The starting design is a nanobody (VHH) modelled against a heavy-metal chelation domain-containing protein from Pelotomaculum propionicicum. All structures and binding effects described here are computed, and experiments might show something different.

Target sequence: MPVGQLAKHIKSWNFFDAAIGLAAINSVINTPERIKQLSGIAASDHKQISVFDYFADMIKGKNVAVIGHFPGLEKLAESCQLSILDRLPKAGDYPDPACEYILPTQDFVFITASTLVNKTLPRLLELSRNAFTVLWGPSTPMTPVLFNYGIDMLYGTVVVAQQSTRQSVEEGGTRSTFEQVSAYKVSLETNKRVKIF

Starting design: QVKLQESGGGLVQPGESLTLSCAVSVRISDLKRAGWYRQAPGKQREMVASINRVDMTYYLDSVKGRFTVSRDNTKNTVKLQMNSLKPEDTAIYYCNADLLRDGPIVDYWGQGTQVTVSS

Structure prediction before any mutation:
Amino acid sequence: MPVGQLAKHIKSWNFFDAAIGLAAINSVINTPERIKQLSGIAASDHKQISVFDYFADMIKGKNVAVIGHFPGLEKLAESCQLSILDRLPKAGDYPDPACEYILPTQDFVFITASTLVNKTLPRLLELSRNAFTVLWGPSTPMTPVLFNYGIDMLYGTVVVAQQSTRQSVEEGGTRSTFEQVSAYKVSLETNKRVKIF
Amino acid sequence: QVKLQESGGGLVQPGESLTLSCAVSVRISDLKRAGWYRQAPGKQREMVASINRVDMTYYLDSVKGRFTVSRDNTKNTVKLQMNSLKPEDTAIYYCNADLLRDGPIVDYWGQGTQVTVSS
């Protein structure tokens, strides 16, 4: 399935079916090889910090909106004008009415990827057109197609399986091989994307 | 229609500097991203430098450290400062910008300005 068709399918699904579809789609596109191809560096070489720590210096003194539920965000309110809009709209619903008044005046808008499943993302992006907009979370599809809809940055997760070998130094030491599964935070920015002519 | 107009190209000697300007017909704050591409004869167009609306910048490896992209909100321009120019920098340089409109982002290009560095 072409990546552009994939994005359209995500937008057209109801909340539950789209969430199931999103996980399946991400299992195909959020791979270590594809992230290296798109970003130019391995998944493990991306900064391994929260998206909010990534932007910590840039958001100081700014109007910042976060759409989604993210425990521990309260520390950001110490450095910026933080608005948290943490309700997930139902399929076919409009965004939280507060979004209509808050988002147009924001410098930064962080949107949870779960908004892909409820068809409200297009409206949220329209309201956020004057802000730097980040789609983030472990379910974020890491595809440049989303940049065509006003998203400036994708901040998601890629799982890498590696084999490791270690030897016990305790009495009777043993050598063992095990599979180590790591979840790496990865980002794609529209600024790094090469235009296709 | 959004219009981009480049200026500042010309003929220079190796090691010299040029500043390219791109006049933008919309407010600079309305751009999601702006940047500079170049195309030498017989080669593919390549990104040289870009800047987004929060001033994060990206550069082609071969120009990093020599070129600086910037936005000037008061003059409504995007600039490319090109220092320590080399013959391999000879190309047509194009201004490019992305805007958010109703619907998908729309991509705009200038007509280009020639930069020639004598060999």

Numbering is sequential along each chain, not an antibody scheme. The binder's CDR2 lies across target Asn191, with Val54 and Met56 against a hydrophobic patch formed by target Tyr54, Met58, Phe108 and Phe132. In CDR1, Lys32 forms a salt bridge with target Asp152. In CDR3, Asp98 and Asp107 pair with target Lys195, while framework Tyr37, Arg45 and Trp109 cover target Phe197.

## Trial 1: R101Q and I105H

These CDR3 substitutions are predicted to be strongly damaging. Binder Arg101 has no stable target contact, whereas Ile105 rests against target Asn148 and Gly150 and shares a backbone hydrogen bond with Asn148. The variant cannot be placed reliably. A polar histidine may suit that spot poorly, but its effect is not isolated.

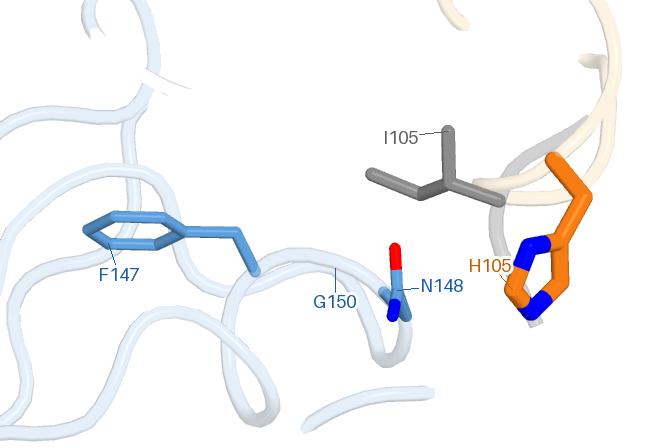
I105H near target Phe147, Asn148 and Gly150, with the old side chain gray, the new one orange and target residues blue. The close-ups each come from a single predicted structure, whose polar contacts are dashed; a bond that most other predictions lack is treated as absent in the text.

## Trial 2: T57G and Y58N

This CDR2 pair is predicted to be severely damaging. Binder Thr57 only grazes target Asn191, while Tyr58 hydrogen-bonds to Glu189 and lies against Asn191 and Lys192. No dependable binding mode emerges, possibly because glycine loosens the backbone just as those contacts are removed.

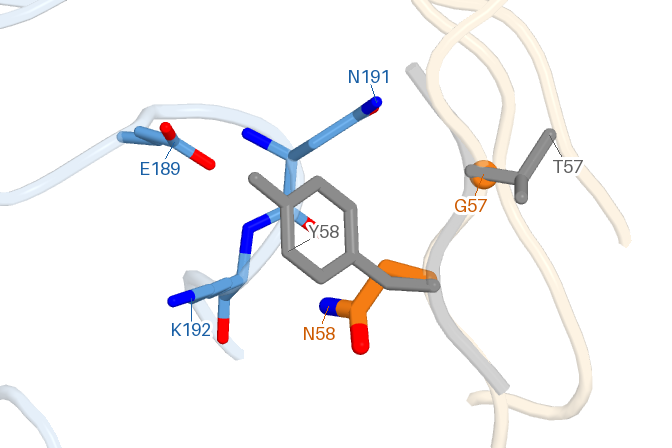
T57G and Y58N, overlaid on the earlier design's pose, near target Glu189, Asn191 and Lys192.

## Trial 3: R33I and R53K

Together, these substitutions are predicted to be advantageous, and they become the running best. In CDR1, binder Arg33 sits near the similarly charged target Lys195. Ile33 instead nestles against Thr190 and Asn191, and binder Asn96 gains a hydrogen bond to Lys195. In CDR2, Lys53 keeps arginine's contacts with the target's Asn130 backbone and Phe132 but loses those with Arg129 and Ala131. Relief of charge repulsion plausibly contributes to the gain.

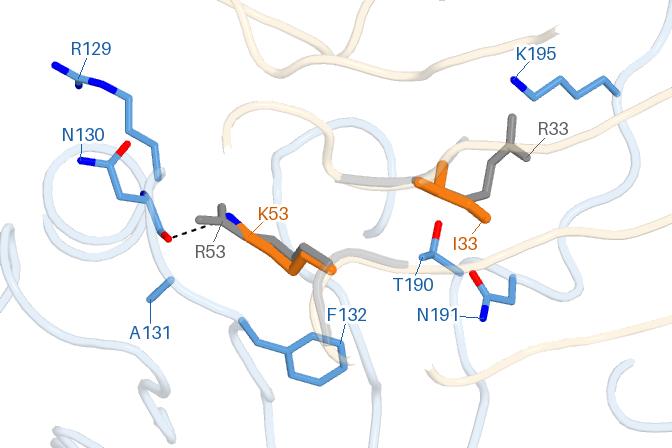
R33I and R53K among target Arg129, Asn130, Phe132, Thr190, Asn191 and Lys195.

## Trial 4: Y58Q and L99K

The combination is predicted to be advantageous and is carried forward. Binder Gln58 gives up tyrosine's hydrogen bond to target Glu189 and touches only Lys192. Position 99 in CDR3 has no lasting contact before or after. Binder Ser50 and Asn52 gain hydrogen bonds to target Asn191, and Val54 reaches target Met58, suggesting that CDR2 seats better.

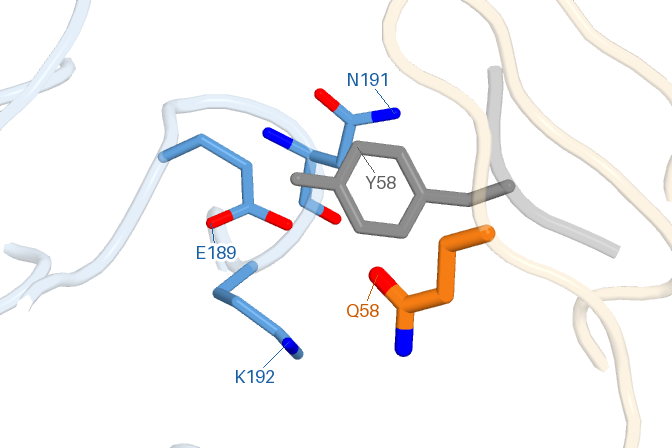
Y58Q beside target Glu189, Asn191 and Lys192.

## Trial 5: D98E and V106T

These conservative CDR3 substitutions are predicted to be highly damaging. In the running best, binder Asp98 forms salt bridges with target Arg193 and Lys195, while Val106 makes no persistent contact. The variant's placement is uncertain. Glutamate retains the charge, so its extra length may matter, although threonine could also disturb the loop.

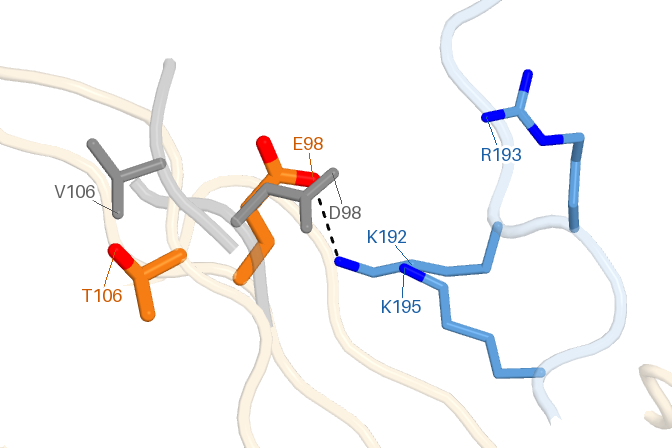
D98E and V106T near target Lys192, Arg193 and Lys195.

## Trial 6: S50V and D107F

A strongly damaging effect is predicted for this pair. Binder Ser50 in CDR2 hydrogen-bonds to target Asn191, and Asp107 in CDR3 pairs with Arg193 and Lys195. Neither hydrophobic replacement can supply those side-chain interactions, which may explain why no reliable complex is obtained.

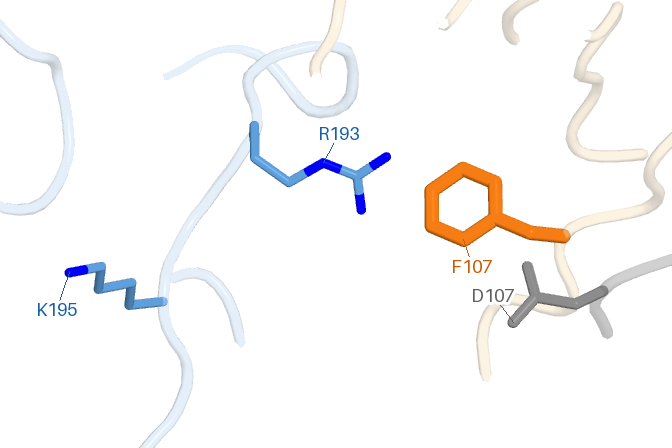
D107F near target Arg193 and Lys195.

## Trial 7: Q58D and P104L

These substitutions are predicted to be advantageous and join the running best. Binder Asp58 turns glutamine's simple contact with target Lys192 into a salt bridge. In CDR3, Pro104 only brushes target Asn148 and Tyr149, whereas Leu104 settles against Tyr149, and neighboring Ile105 gains contact with Gly150. Both charge pairing and hydrophobic packing could contribute.

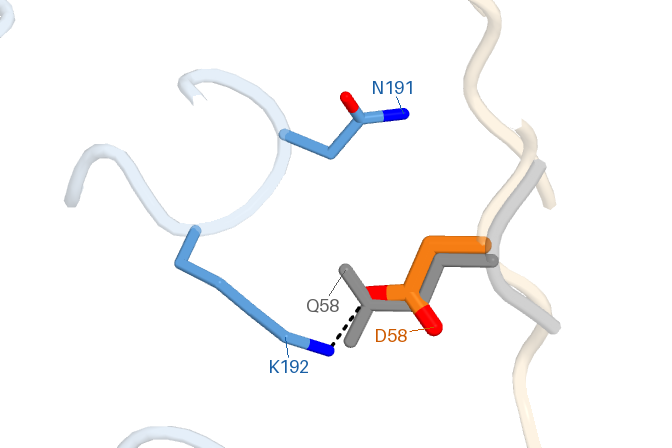
Q58D beside target Asn191 and Lys192.

## Trial 8: D58K and D98N

Replacing these aspartates is predicted to be damaging. Binder Lys58 trades the salt bridge with target Lys192 for one with Glu189. Neutral Asn98 loses the pairing with Arg193 and Lys195, and binder Tyr37 loses contact with Lys195 and Phe197. The new salt bridge apparently cannot offset a poorer match to this basic stretch.

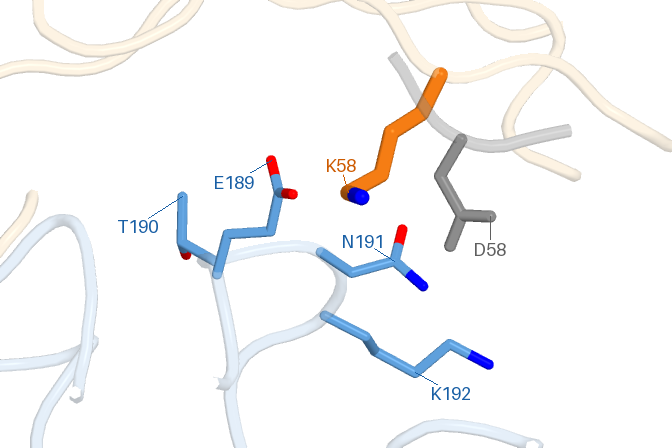
D58K among target Glu189, Thr190, Asn191 and Lys192.

## Trial 9: I51L and N52Y

This CDR2 pair is predicted to be damaging. Binder position 51 goes from marginal contact with target Asn191 to no stable contact. Tyr52 exchanges asparagine's hydrogen bond to Asn191 for packing against Phe132, Asp152 and Thr190. Binder Ile33 loses its contacts with Thr190 and Asn191, so the ring may crowd out existing interactions.

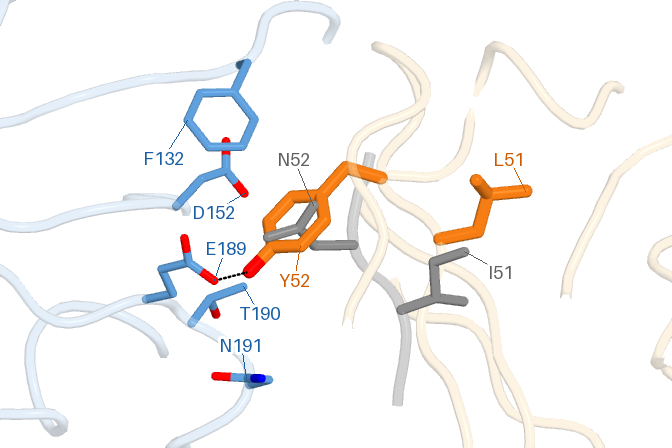
I51L and N52Y near target Phe132, Asp152, Glu189, Thr190 and Asn191.

## Trial 10: D58G and L104N

The predicted effect of these substitutions is damaging. Binder Gly58 cannot form the salt bridge to target Lys192, and polar Asn104 only skims Tyr149, where leucine packs. The loss is consistent with at least one of those interactions being useful.

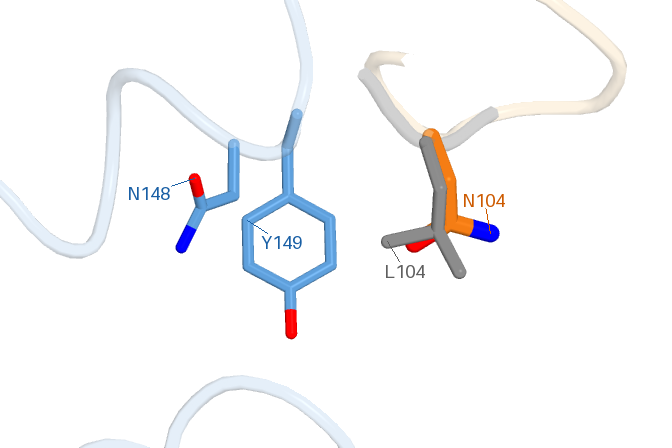
L104N beside target Asn148 and Tyr149.

## Trial 11: I51G and T57I

Together, these CDR2 substitutions are predicted to be damaging. Both binder positions remain at the fringe of target Asn191, so their own contacts do not explain the result. An indirect shift is possible: binder Ser50 loses its hydrogen bond to Asn191, and Asp58 approaches the similarly charged target Glu189.

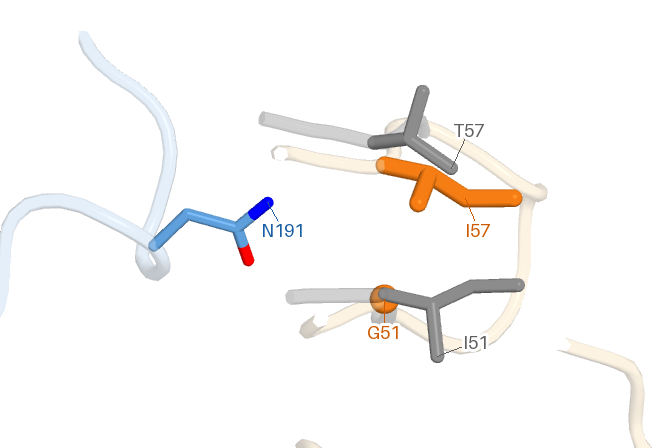
I51G and T57I near target Asn191.

## Trial 12: K53R and L104P

Restoring these starting residues is predicted to be damaging. Binder Arg53 keeps the hydrogen bond to the target's Asn130 backbone, adds another to the Ala131 backbone and pairs with Asp152. However, Pro104 loses Tyr149, and binder Ile105 loses Gly150. The CDR3 packing may be worth more than the added polar contacts.

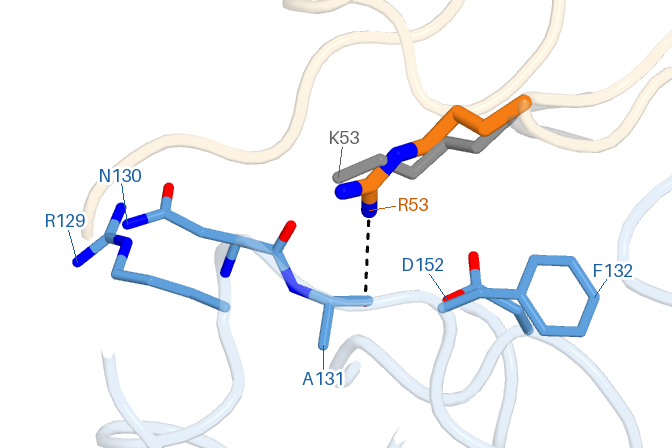
K53R among target Arg129, Asn130, Ala131, Phe132 and Asp152.

## Trial 13: S50R and L104F

These larger side chains are predicted to be damaging in combination. Binder Phe104 preserves contact with target Tyr149. Arg50 replaces serine's hydrogen bond to Asn191 with bonds to the backbone of Thr190, Asn191 and Arg193, but brings positive charge close to Arg193 and Lys195. Binder Asn52, Val54 and Met56 also lose contacts, suggesting that repulsion or bulk unsettles CDR2.

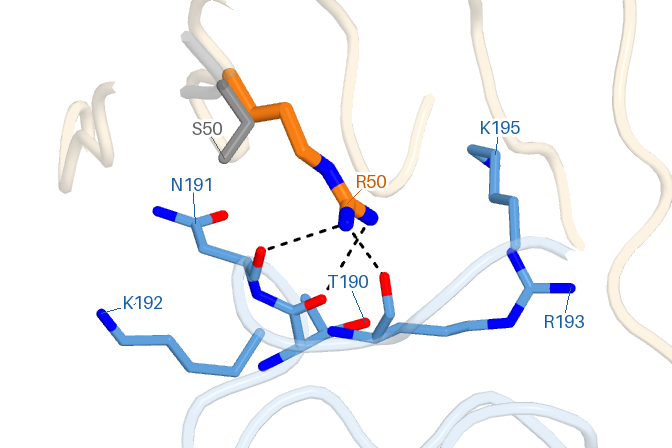
S50R among target Thr190, Asn191, Lys192, Arg193 and Lys195.

## Trial 14: D98P and D107Y

This CDR3 pair is predicted to be severely damaging. Both binder aspartates form salt bridges with target Arg193 and Lys195, and neither replacement holds a stable contact. Framework Tyr37 also loses target Lys195, and Arg45 loses Phe197. The acidic pair probably anchors this end of the interface, although proline may also distort the loop.

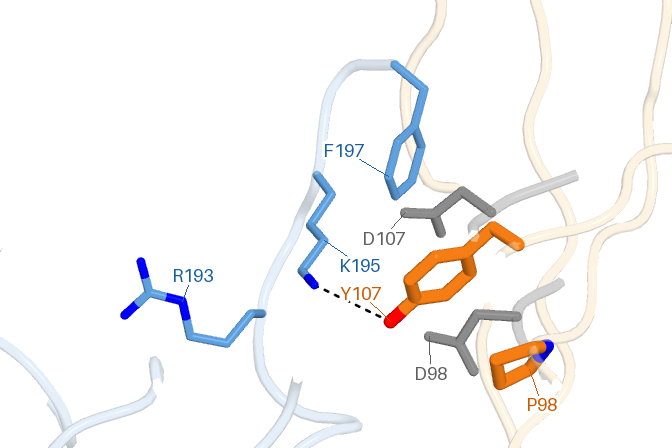
D98P and D107Y near target Arg193, Lys195 and Phe197.

## Trial 15: K53S and D58A

Shortening these CDR2 side chains is predicted to be damaging. Binder Ser53 loses the hydrogen bond to the target's Asn130 backbone, while Ala58 touches Asn191 in place of the Lys192 salt bridge. Lost reach and lost charge may both contribute.

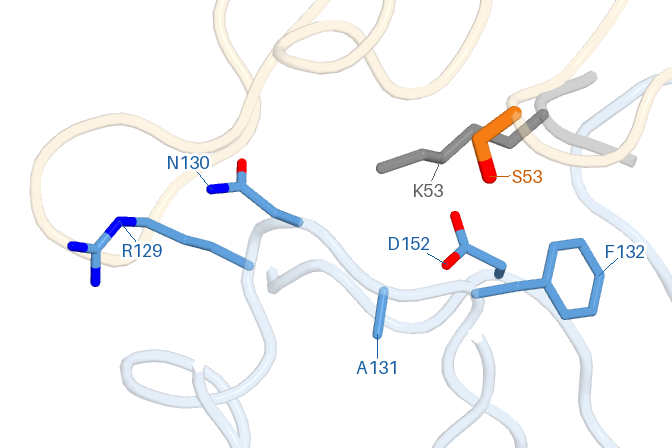
K53S near target Arg129, Asn130, Ala131, Phe132 and Asp152.

## The final design and what the target favors

The overall best is the design from trial 7, carrying R33I, R53K, Y58D, L99K and P104L. It is predicted to improve greatly on the start, and its interface is modelled with confidence.

Final design: QVKLQESGGGLVQPGESLTLSCAVSVRISDLKIAGWYRQAPGKQREMVASINKVDMTDYLDSVKGRFTVSRDNTKNTVKLQMNSLKPEDTAIYYCNADKLRDGLIVDYWGQGTQVTVSS

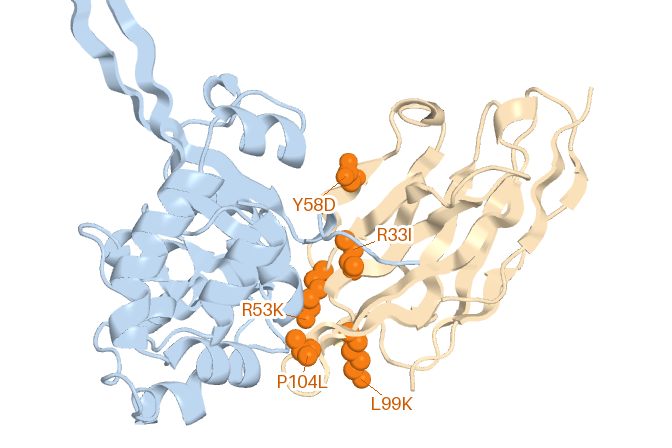
The final complex, with the target pale blue, the binder pale orange and side chains that differ from the start as orange spheres.

Because substitutions come in pairs, preferences at single positions are inferences. The predictions favor aspartates at binder positions 98 and 107, facing target Arg193 and Lys195, and at 58, facing Lys192. They favor small polar residues at binder 50 and 52 to hydrogen-bond with target Asn191, and lysines at 32 and 53 to reach Asp152 and the Asn130 backbone.

Hydrophobic packing completes the modelled interface: binder Ile33 against target Thr190 and Asn191, Val54 and Met56 on the patch around Phe132, Leu104 and Ile105 along Asn148 to Gly150, and the framework over Phe197. The predictions argue against positive charge near target Arg193 and Lys195, removing or lengthening the CDR3 aspartates, bulky residues at binder 50 or 52, and glycines in CDR2.